Q: The target is ketosteroid isomerase from Aliterella atlantica CENA595: MSQAAQKAAISQYYASLAAMDRDGWLEVLAADAVIYDPVGKPPLRVQENSPKFFDLLSRFYKQFAIVQDYVFIVGQKAAVKWTMRVVAINERTAKAEGISVFEFDKQGKIALIESYWDEASIKGQLAG

The starting nanobody, numbered sequentially rather than by an antibody scheme, is: QVQLQESGGGLVQAGGSLRLSCAAAGRTDDIEVMGWFRQAPGKEREFVGTMFFLLGVTYYADSVKGRFIISRDNAKNTVYLQMNSLKPEDTAVYYCAASKFGLLGFVPEDYWGQGTQVTVSS

Co-folded model of the target and the binder:
């Protein structure tokens, strides 16, 4: 699988989240994909959990954008440094940075995401 | 693991009030959402209202808006449902529910209480 195709899958992953587009999000994920976001919390199992995940995400955020600042790909893994900017439904805003590691399966679908970032910092910015 | 315990149900005359409580115990650190659902005999469970703790935002079903108020005691990990101007159609088993919610790393674990009966007589 080419690096261009891997970058496109990652871009679609983030664009789908920003658009609250569950179908576009699922399209780039393996059926058995697992997401640790952040690492240290119980994982999101994509097929089982995605309807509720998007329902709550859309009720929590008015706007949500992630910019890929840097992408580094080796074999079937990618490391992405990102910046996230959000507007919550209470009109408060927050900014966070993090690193996510993506692992692709043989079909070029994302099978594993491990995200490293400080959730407590963004919670402090959003508290009403 | 989170355990939810409802209390405060009972029999009340139409037009009256009741206050339900839901105490959360166990690993409650990451609970962000708590709310109430109800189920009348022979009907599906329906949404009543919910509170997002971090944002301080509360949502209600149209059928209860203006009559029911959700509030929270942070010190005791307890959420309340103040039910005013009760109608016979509010008769149901009321369930407390809680969810953990991360900002991008949402973990959709749902926890439910055993329910408490509310009966509104005409």
């Amino acid at each position: 699988m080419s690096q261009a195709a891997q970058k496109a899958a990652i871009s679609q992953y983030y664009a789908s989240l920003a658009a609250m587009d569950r179908d576009g999000w699922l399209e780039v994920l393996a059926a058995d994909a697992v997401i640790y976001d952040p690492v240290g919390k119980p994982p999101l199992r994509v097929q089982e959990n995605s309807p509720k995940f998007f329902d709550l995400l859309s009720r929590f955020y008015k706007q949500f954008a992630i910019v890929q600042d840097y992408v580094f790909i080796v074999g079937q893994k990618a490391a992405v440094k990102w910046t996230m900017r959000v507007v919550a439904i209470n009109e408060r805003t927050a900014k966070a940075e993090g690193i996510s590691v993506f692992e692709f399966d043989k079909q070029g679908k994302i099978a594993l995401i491990e995200s490293y970032w400080d959730e407590a910092s963004i919670k402090g910015q959003l508290a009403g | 693991q989170v355990q939810l315990q409802e209390s405060g149900g009972g029999l009340v005359q139409a037009g009256g009030s009741l206050r339900l409580s839901c105490a959360a115990a166990g690993r409650t650190d990451d609970i962000e959402v708590m709310g109430w659902f109800r189920q009348a005999p022979g009907k599906e469970r329906e949404f009543v209202g919910t509170m997002f703790f971090l944002l301080g935002v509360t949502y209600y079903a149209d059928s209860v808006k203006g009559r029911f108020i959700i509030s929270r005691d942070n010190a005791k990990n307890t959420v309340y449902l103040q039910m005013n101007s009760l109608k016979p159609e509010d008769t149901a088993v009321y369930y407390c529910a809680a969810s953990k919610f991360g900002l991008l790393g949402f973990v959709p674990e749902d926890y439910w209480g055993q329910g408490t009966q509310v009966t509104v007589s005409s």

A: Every structure and binding outcome here is a computed prediction, not a measurement.

Q: How should L104E+F106I rank against the starting design?

A: Far below it in predicted binding. In the binder's CDR3, Leu104 rests against target Phe64, Ile66 and Met84, while Phe106 grazes target Asp37, Leu44 and Phe53. A charge probably suits the leucine's greasy surroundings poorly, but the variant cannot be placed reliably, and neither mutation is tested alone.

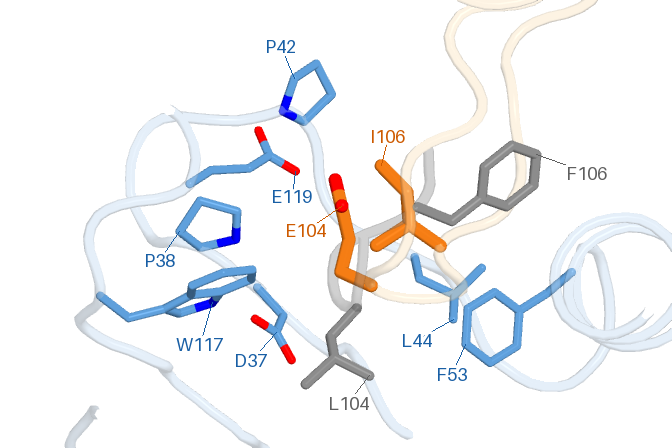
L104E+F106I laid onto the earlier pose near target Asp37, Leu44 and Phe53, with old side chains gray, new ones orange and target residues blue. Only one of the repeated predictions is pictured each time, with dashes for its possible hydrogen bonds; the description keeps to bonds found in a majority of the models.

Q: Rate G102T+P108I: helps, hurts, or neutral?

A: It is predicted to help, and becomes the incumbent, the design to build on. In CDR3, Gly102 only brushes target Glu119, whereas threonine meets Pro38, Lys41 and Glu119. Ile108 keeps proline's contact with target Lys52 and adds Leu56. Both seem to fill spare room, though their contributions cannot be separated.

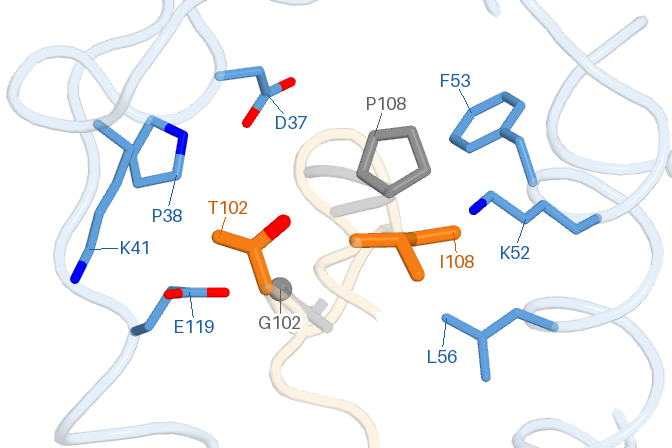
G102T+P108I beside target Pro38, Lys41, Lys52, Leu56 and Glu119.

Q: Is V107S tolerated without loss of affinity?

A: Yes, predicted affinity even improves, so it is kept. Either side chain touches target Pro42, but neighbouring binder Phe106 gains a backbone hydrogen bond to target Leu44. The smaller serine may let CDR3 settle more favourably.

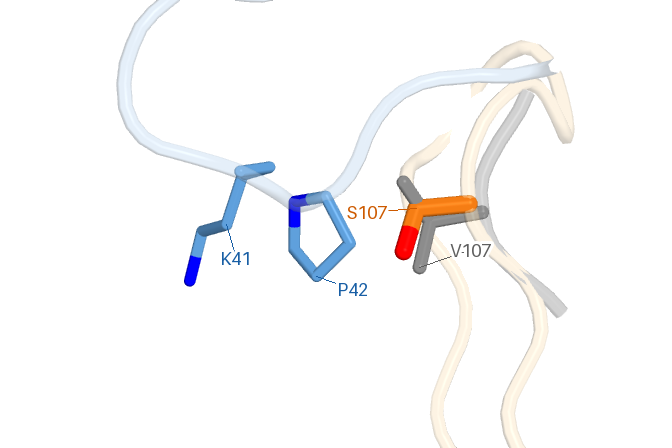
V107S beside target Lys41 and Pro42.

Q: What's the verdict on L55T?

A: Unfavourable, with much weaker predicted binding. Leu55 in CDR2 nestles among target Phe60, Ala88, Ile89 and Asn90, with a backbone hydrogen bond to Asn90. Threonine touches only Asn90 and loses that bond, and binder Leu54 loses its own to target Gly128. Threonine seems too short and polar here.

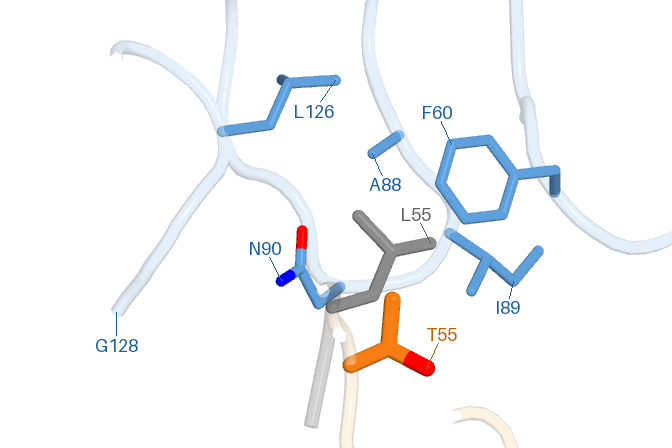
L55T among target Phe60, Ala88, Ile89 and Asn90.

Q: Judge V57D: does binding drop?

A: Yes, it is predicted to drop sharply. Val57 in CDR2 leans on target Ile89, while aspartate finds no lasting partner, and the loop's hydrogen bonds to target Asn90 and Gly128 disappear. A charge beside the nonpolar isoleucine plausibly unsettles the loop.

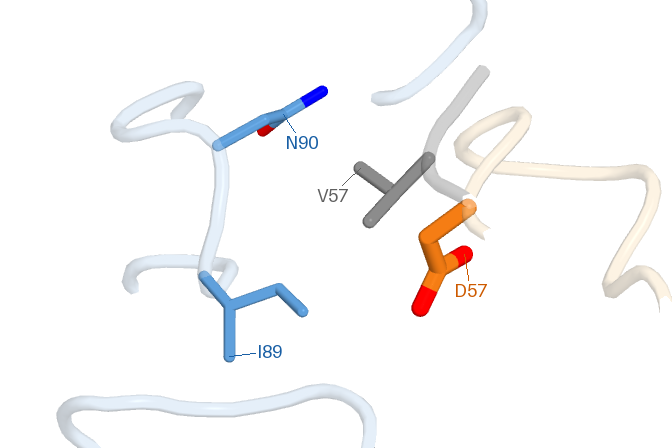
V57D beside target Ile89 and Asn90.

Q: Where does T58A rank against the incumbent?

A: Above it in predicted binding, so it carries forward. Thr58 in CDR2 has no stable contact, and alanine merely skims target Ile89. The benefit may be indirect: binder Phe47, Phe52 and Leu55 now reach target Arg59, Ile89 and Leu126, respectively.

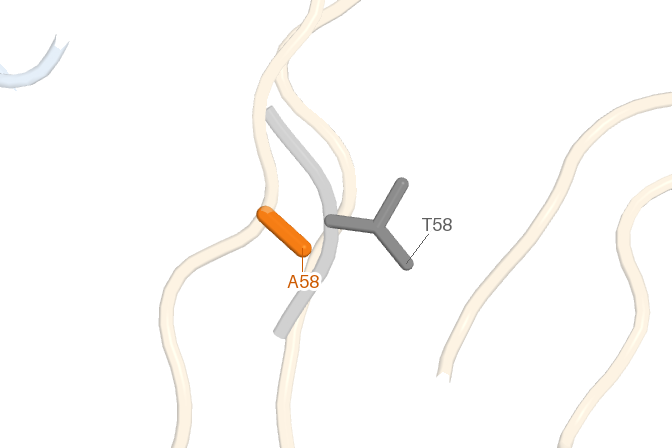
T58A, with no target residue near enough to draw.

Q: Does F101L help, hurt, or neither?

A: It is predicted to be about neutral, so the incumbent stays. Phe101 in CDR3 lies against target Leu56 and Phe60, and leucine keeps only Leu56. This position's contact with Phe60 appears dispensable.

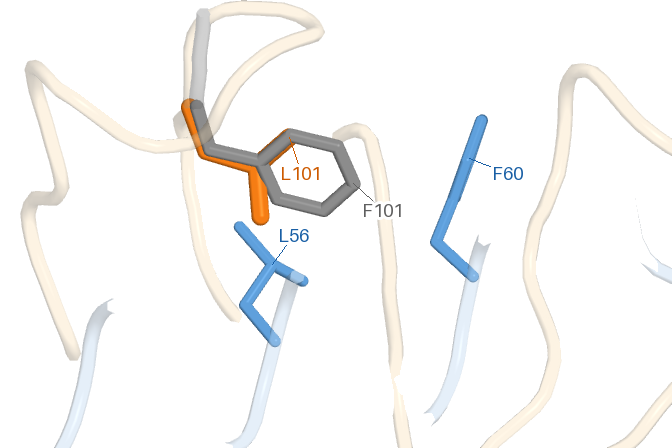
F101L beside target Leu56 and Phe60.

Q: Is F52L tolerated?

A: No, much of the predicted affinity is lost. Phe52 in CDR2 spans target Arg59, Phe60 and Ile89, whereas leucine reaches only Ile89. It is still hydrophobic, but probably lacks the ring's breadth.

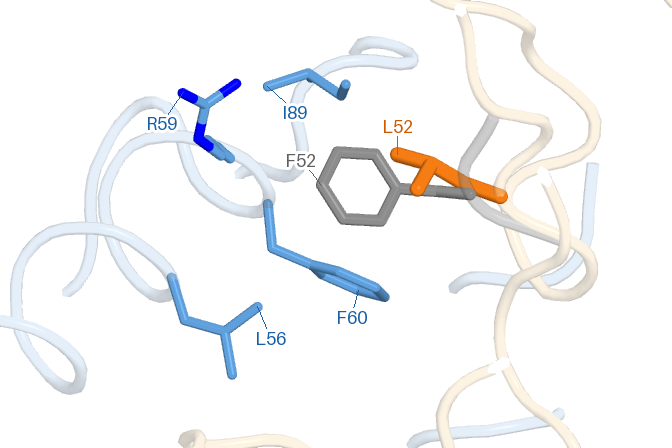
F52L near target Arg59, Phe60 and Ile89.

Q: And the verdict on L55N?

A: Unfavourable, with far weaker modelled binding. The incumbent's Leu55 touches target Phe60, Ala88, Ile89, Asn90 and Leu126. The variant has no dependable pose, so its contacts are unknown, but as with threonine, a polar side chain seems ill suited to this mostly nonpolar patch.

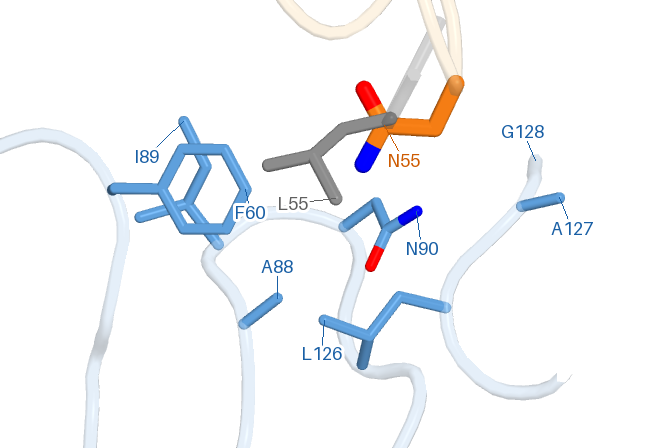
L55N laid onto the earlier pose among target Phe60, Ala88, Ile89, Asn90 and Leu126.

Q: Does binding drop with S99R+D110E?

A: Yes, predicted binding falls. In CDR3, neither serine nor arginine at 99 holds a target contact, and either acid at 110 forms a salt bridge with target Lys52. Contacts shift elsewhere, with binder Phe47 leaving target Arg59, for instance, but those at the mutated sites do not explain the loss.

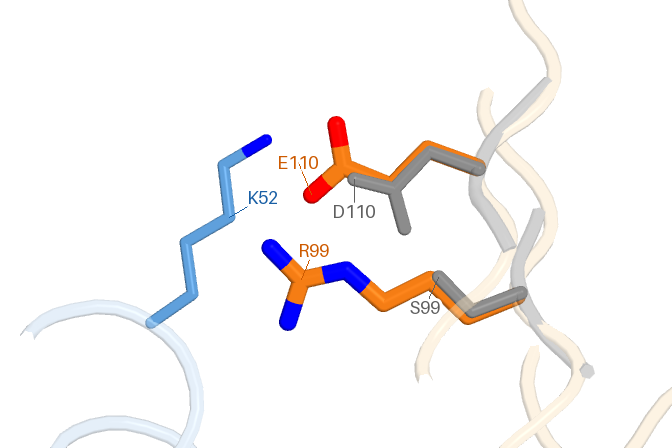
S99R+D110E with target Lys52.

Q: How does F52I+I108L rank?

A: Far below the incumbent in predicted binding. Binder Ile52 retains target Phe60 but gives up Arg59 and Ile89. Binder Leu108 adds target Asn49 and Phe53 to Lys52 and Leu56. The F52L round makes the missing ring the likelier cause, without clearing I108L.

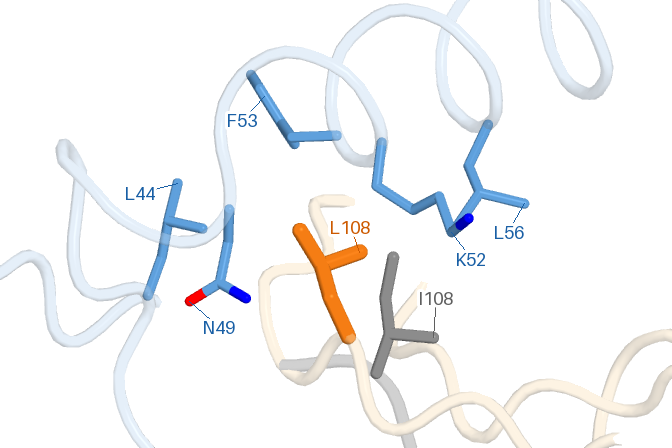
I108L near target Asn49, Lys52, Phe53 and Leu56.

Q: How would you rate Y59Q+S107V?

A: It is predicted to hurt badly. Tyr59 in CDR2 covers target Arg59 and Ile89, while glutamine hardly reaches Arg59. Binder position 107 trades target Pro42 for Leu56, and binder Leu104 leaves target Tyr61 and Met84. Both removing the ring and undoing V107S could contribute.

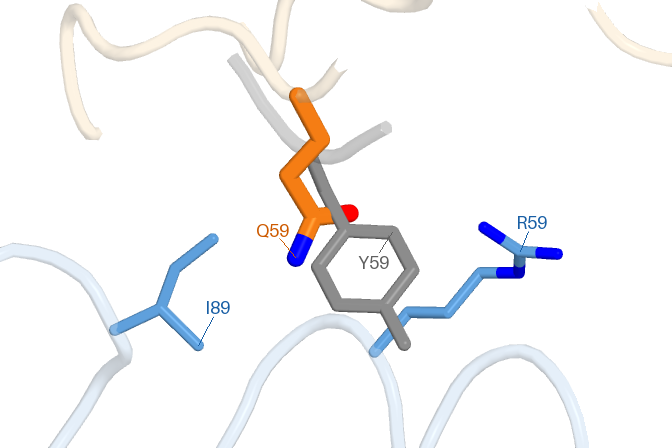
Y59Q beside target Arg59 and Ile89.

Q: Can the binder take V33S+D110E without losing affinity?

A: Yes, and computed affinity rises, making this the incumbent. Position 33 in CDR1 has no persistent target contact before or after. Binder Glu110 keeps the salt bridge to target Lys52 and also lies against that residue. Its extra length may help, but D110E was also in a losing pair, so neither mutation earns sole credit.

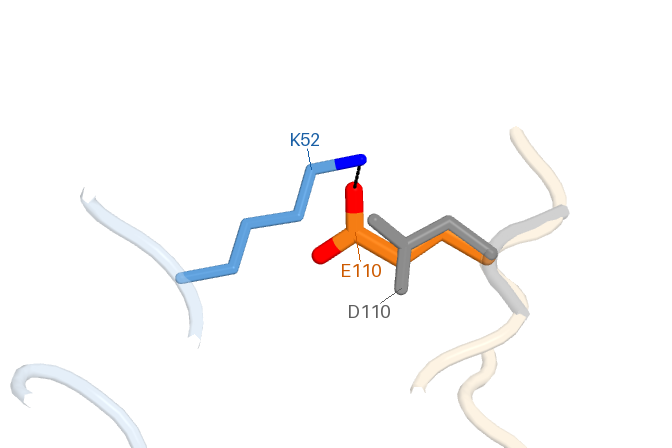
D110E beside target Lys52.

Q: What's the verdict on Y59F?

A: Neutral. Predicted binding is about unchanged, and binder Tyr59 stays. Both rings contact target Arg59 and Ile89, suggesting that the hydroxyl adds little.

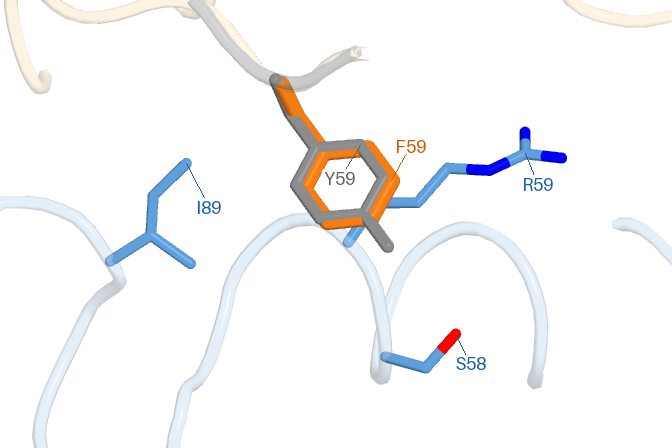
Y59F near target Ser58, Arg59 and Ile89.

Q: Judge F106W: does binding drop?

A: Yes, modelled binding drops. Binder Phe106 sits against target Ile35, Asp37, Leu44 and Phe53. Tryptophan keeps these and the backbone bond to Leu44, reaches target Tyr13 and Leu17, and hydrogen bonds to Asp37. The contacts do not explain the loss, though crowding is possible.

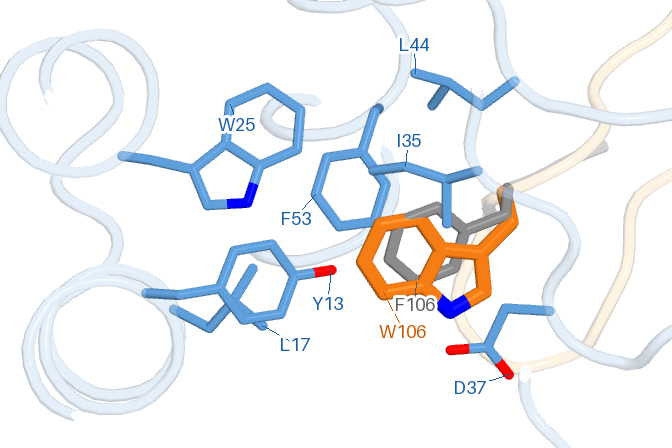
F106W among target Tyr13, Leu17, Ile35, Asp37, Leu44 and Phe53.

Q: Where should F52Y+T102V rank?

A: Far below the incumbent, by prediction. Binder Tyr52 keeps target Arg59, Phe60 and Ile89 but loses Leu56. Binder Val102 abandons target Pro38, Lys41 and Glu119 for Phe60. Threonine's hydroxyl may suit those charged neighbours better than a methyl, but either mutation could be responsible.

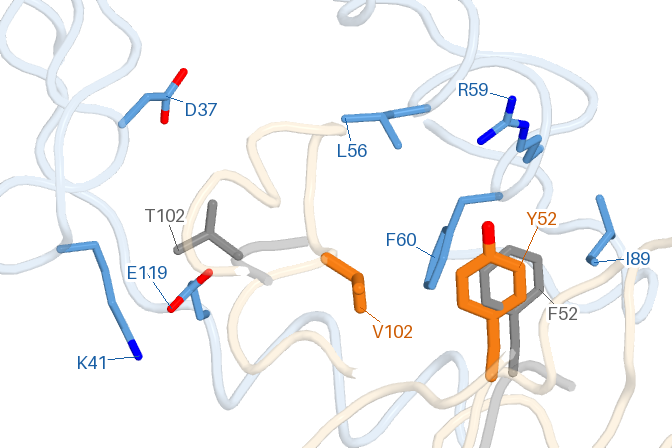
F52Y+T102V near target Lys41, Leu56, Arg59, Phe60, Ile89 and Glu119.

Q: Rate F52M+G105L: helps, hurts, or neutral?

A: It hurts predicted binding greatly. Binder Met52 keeps target Arg59, Phe60 and Ile89 but loses Leu56. In CDR3, Gly105 only grazes the target, whereas leucine presses on target Phe53, Leu56 and Leu57. Binder Ile108 and Glu110 lose packing against target Lys52, so the added bulk may displace the loop, though the mutations' effects are entangled.

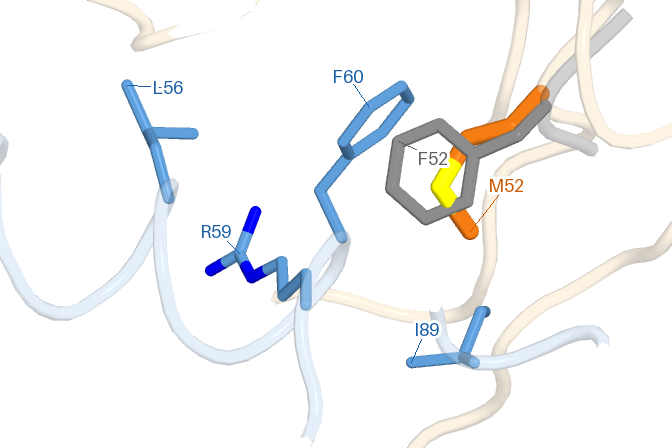
F52M near target Leu56, Arg59, Phe60 and Ile89.

Q: Which design comes out best overall?

A: The one carrying V33S+T58A+G102T+V107S+P108I+D110E, predicted to bind far better than the start, with a confidently modelled interface: QVQLQESGGGLVQAGGSLRLSCAAAGRTDDIESMGWFRQAPGKEREFVGTMFFLLGVAYYADSVKGRFIISRDNAKNTVYLQMNSLKPEDTAVYYCAASKFTLLGFSIEEYWGQGTQVTVSS

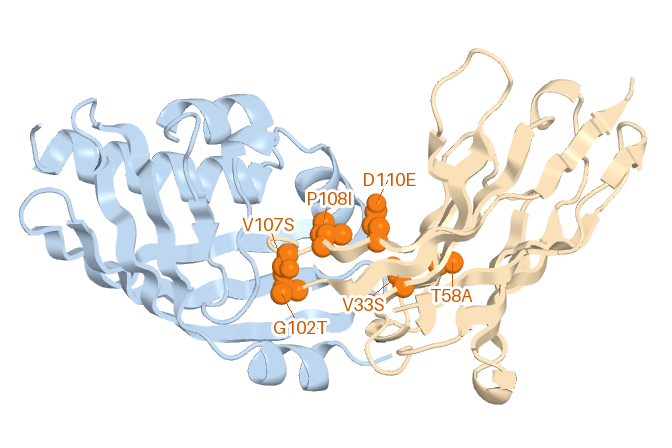
The whole final complex, with the target pale blue, the binder pale orange and side chains that differ from the start as orange spheres.

Q: What does this target want from a binder?

A: The predictions favour a hydrophobic CDR2 over target Arg59, Phe60 and Ile89: phenylalanine at 52, leucine at 55, valine at 57 and probably an aromatic ring at 59, with alanine preferred to threonine at 58.

In CDR3, they favour a design with Thr102 by target Lys41 and Glu119, Leu104 against target Met84, and Phe106 along target Leu44, followed by a small serine. Binder Ile108 and an acid at 110 engage target Lys52, while 101 accepts phenylalanine or leucine. Binder Leu54 and Leu103 supply packing and backbone hydrogen bonds, but are never varied.

They argue against polar replacements at 55, a negative charge at 57, leucine at 52 and tryptophan at 106. Other replacements at 52, a charge at 104 and bulk at 105 also look risky, though that evidence comes only from paired mutations. Extra contacts alone do not ensure better predicted binding.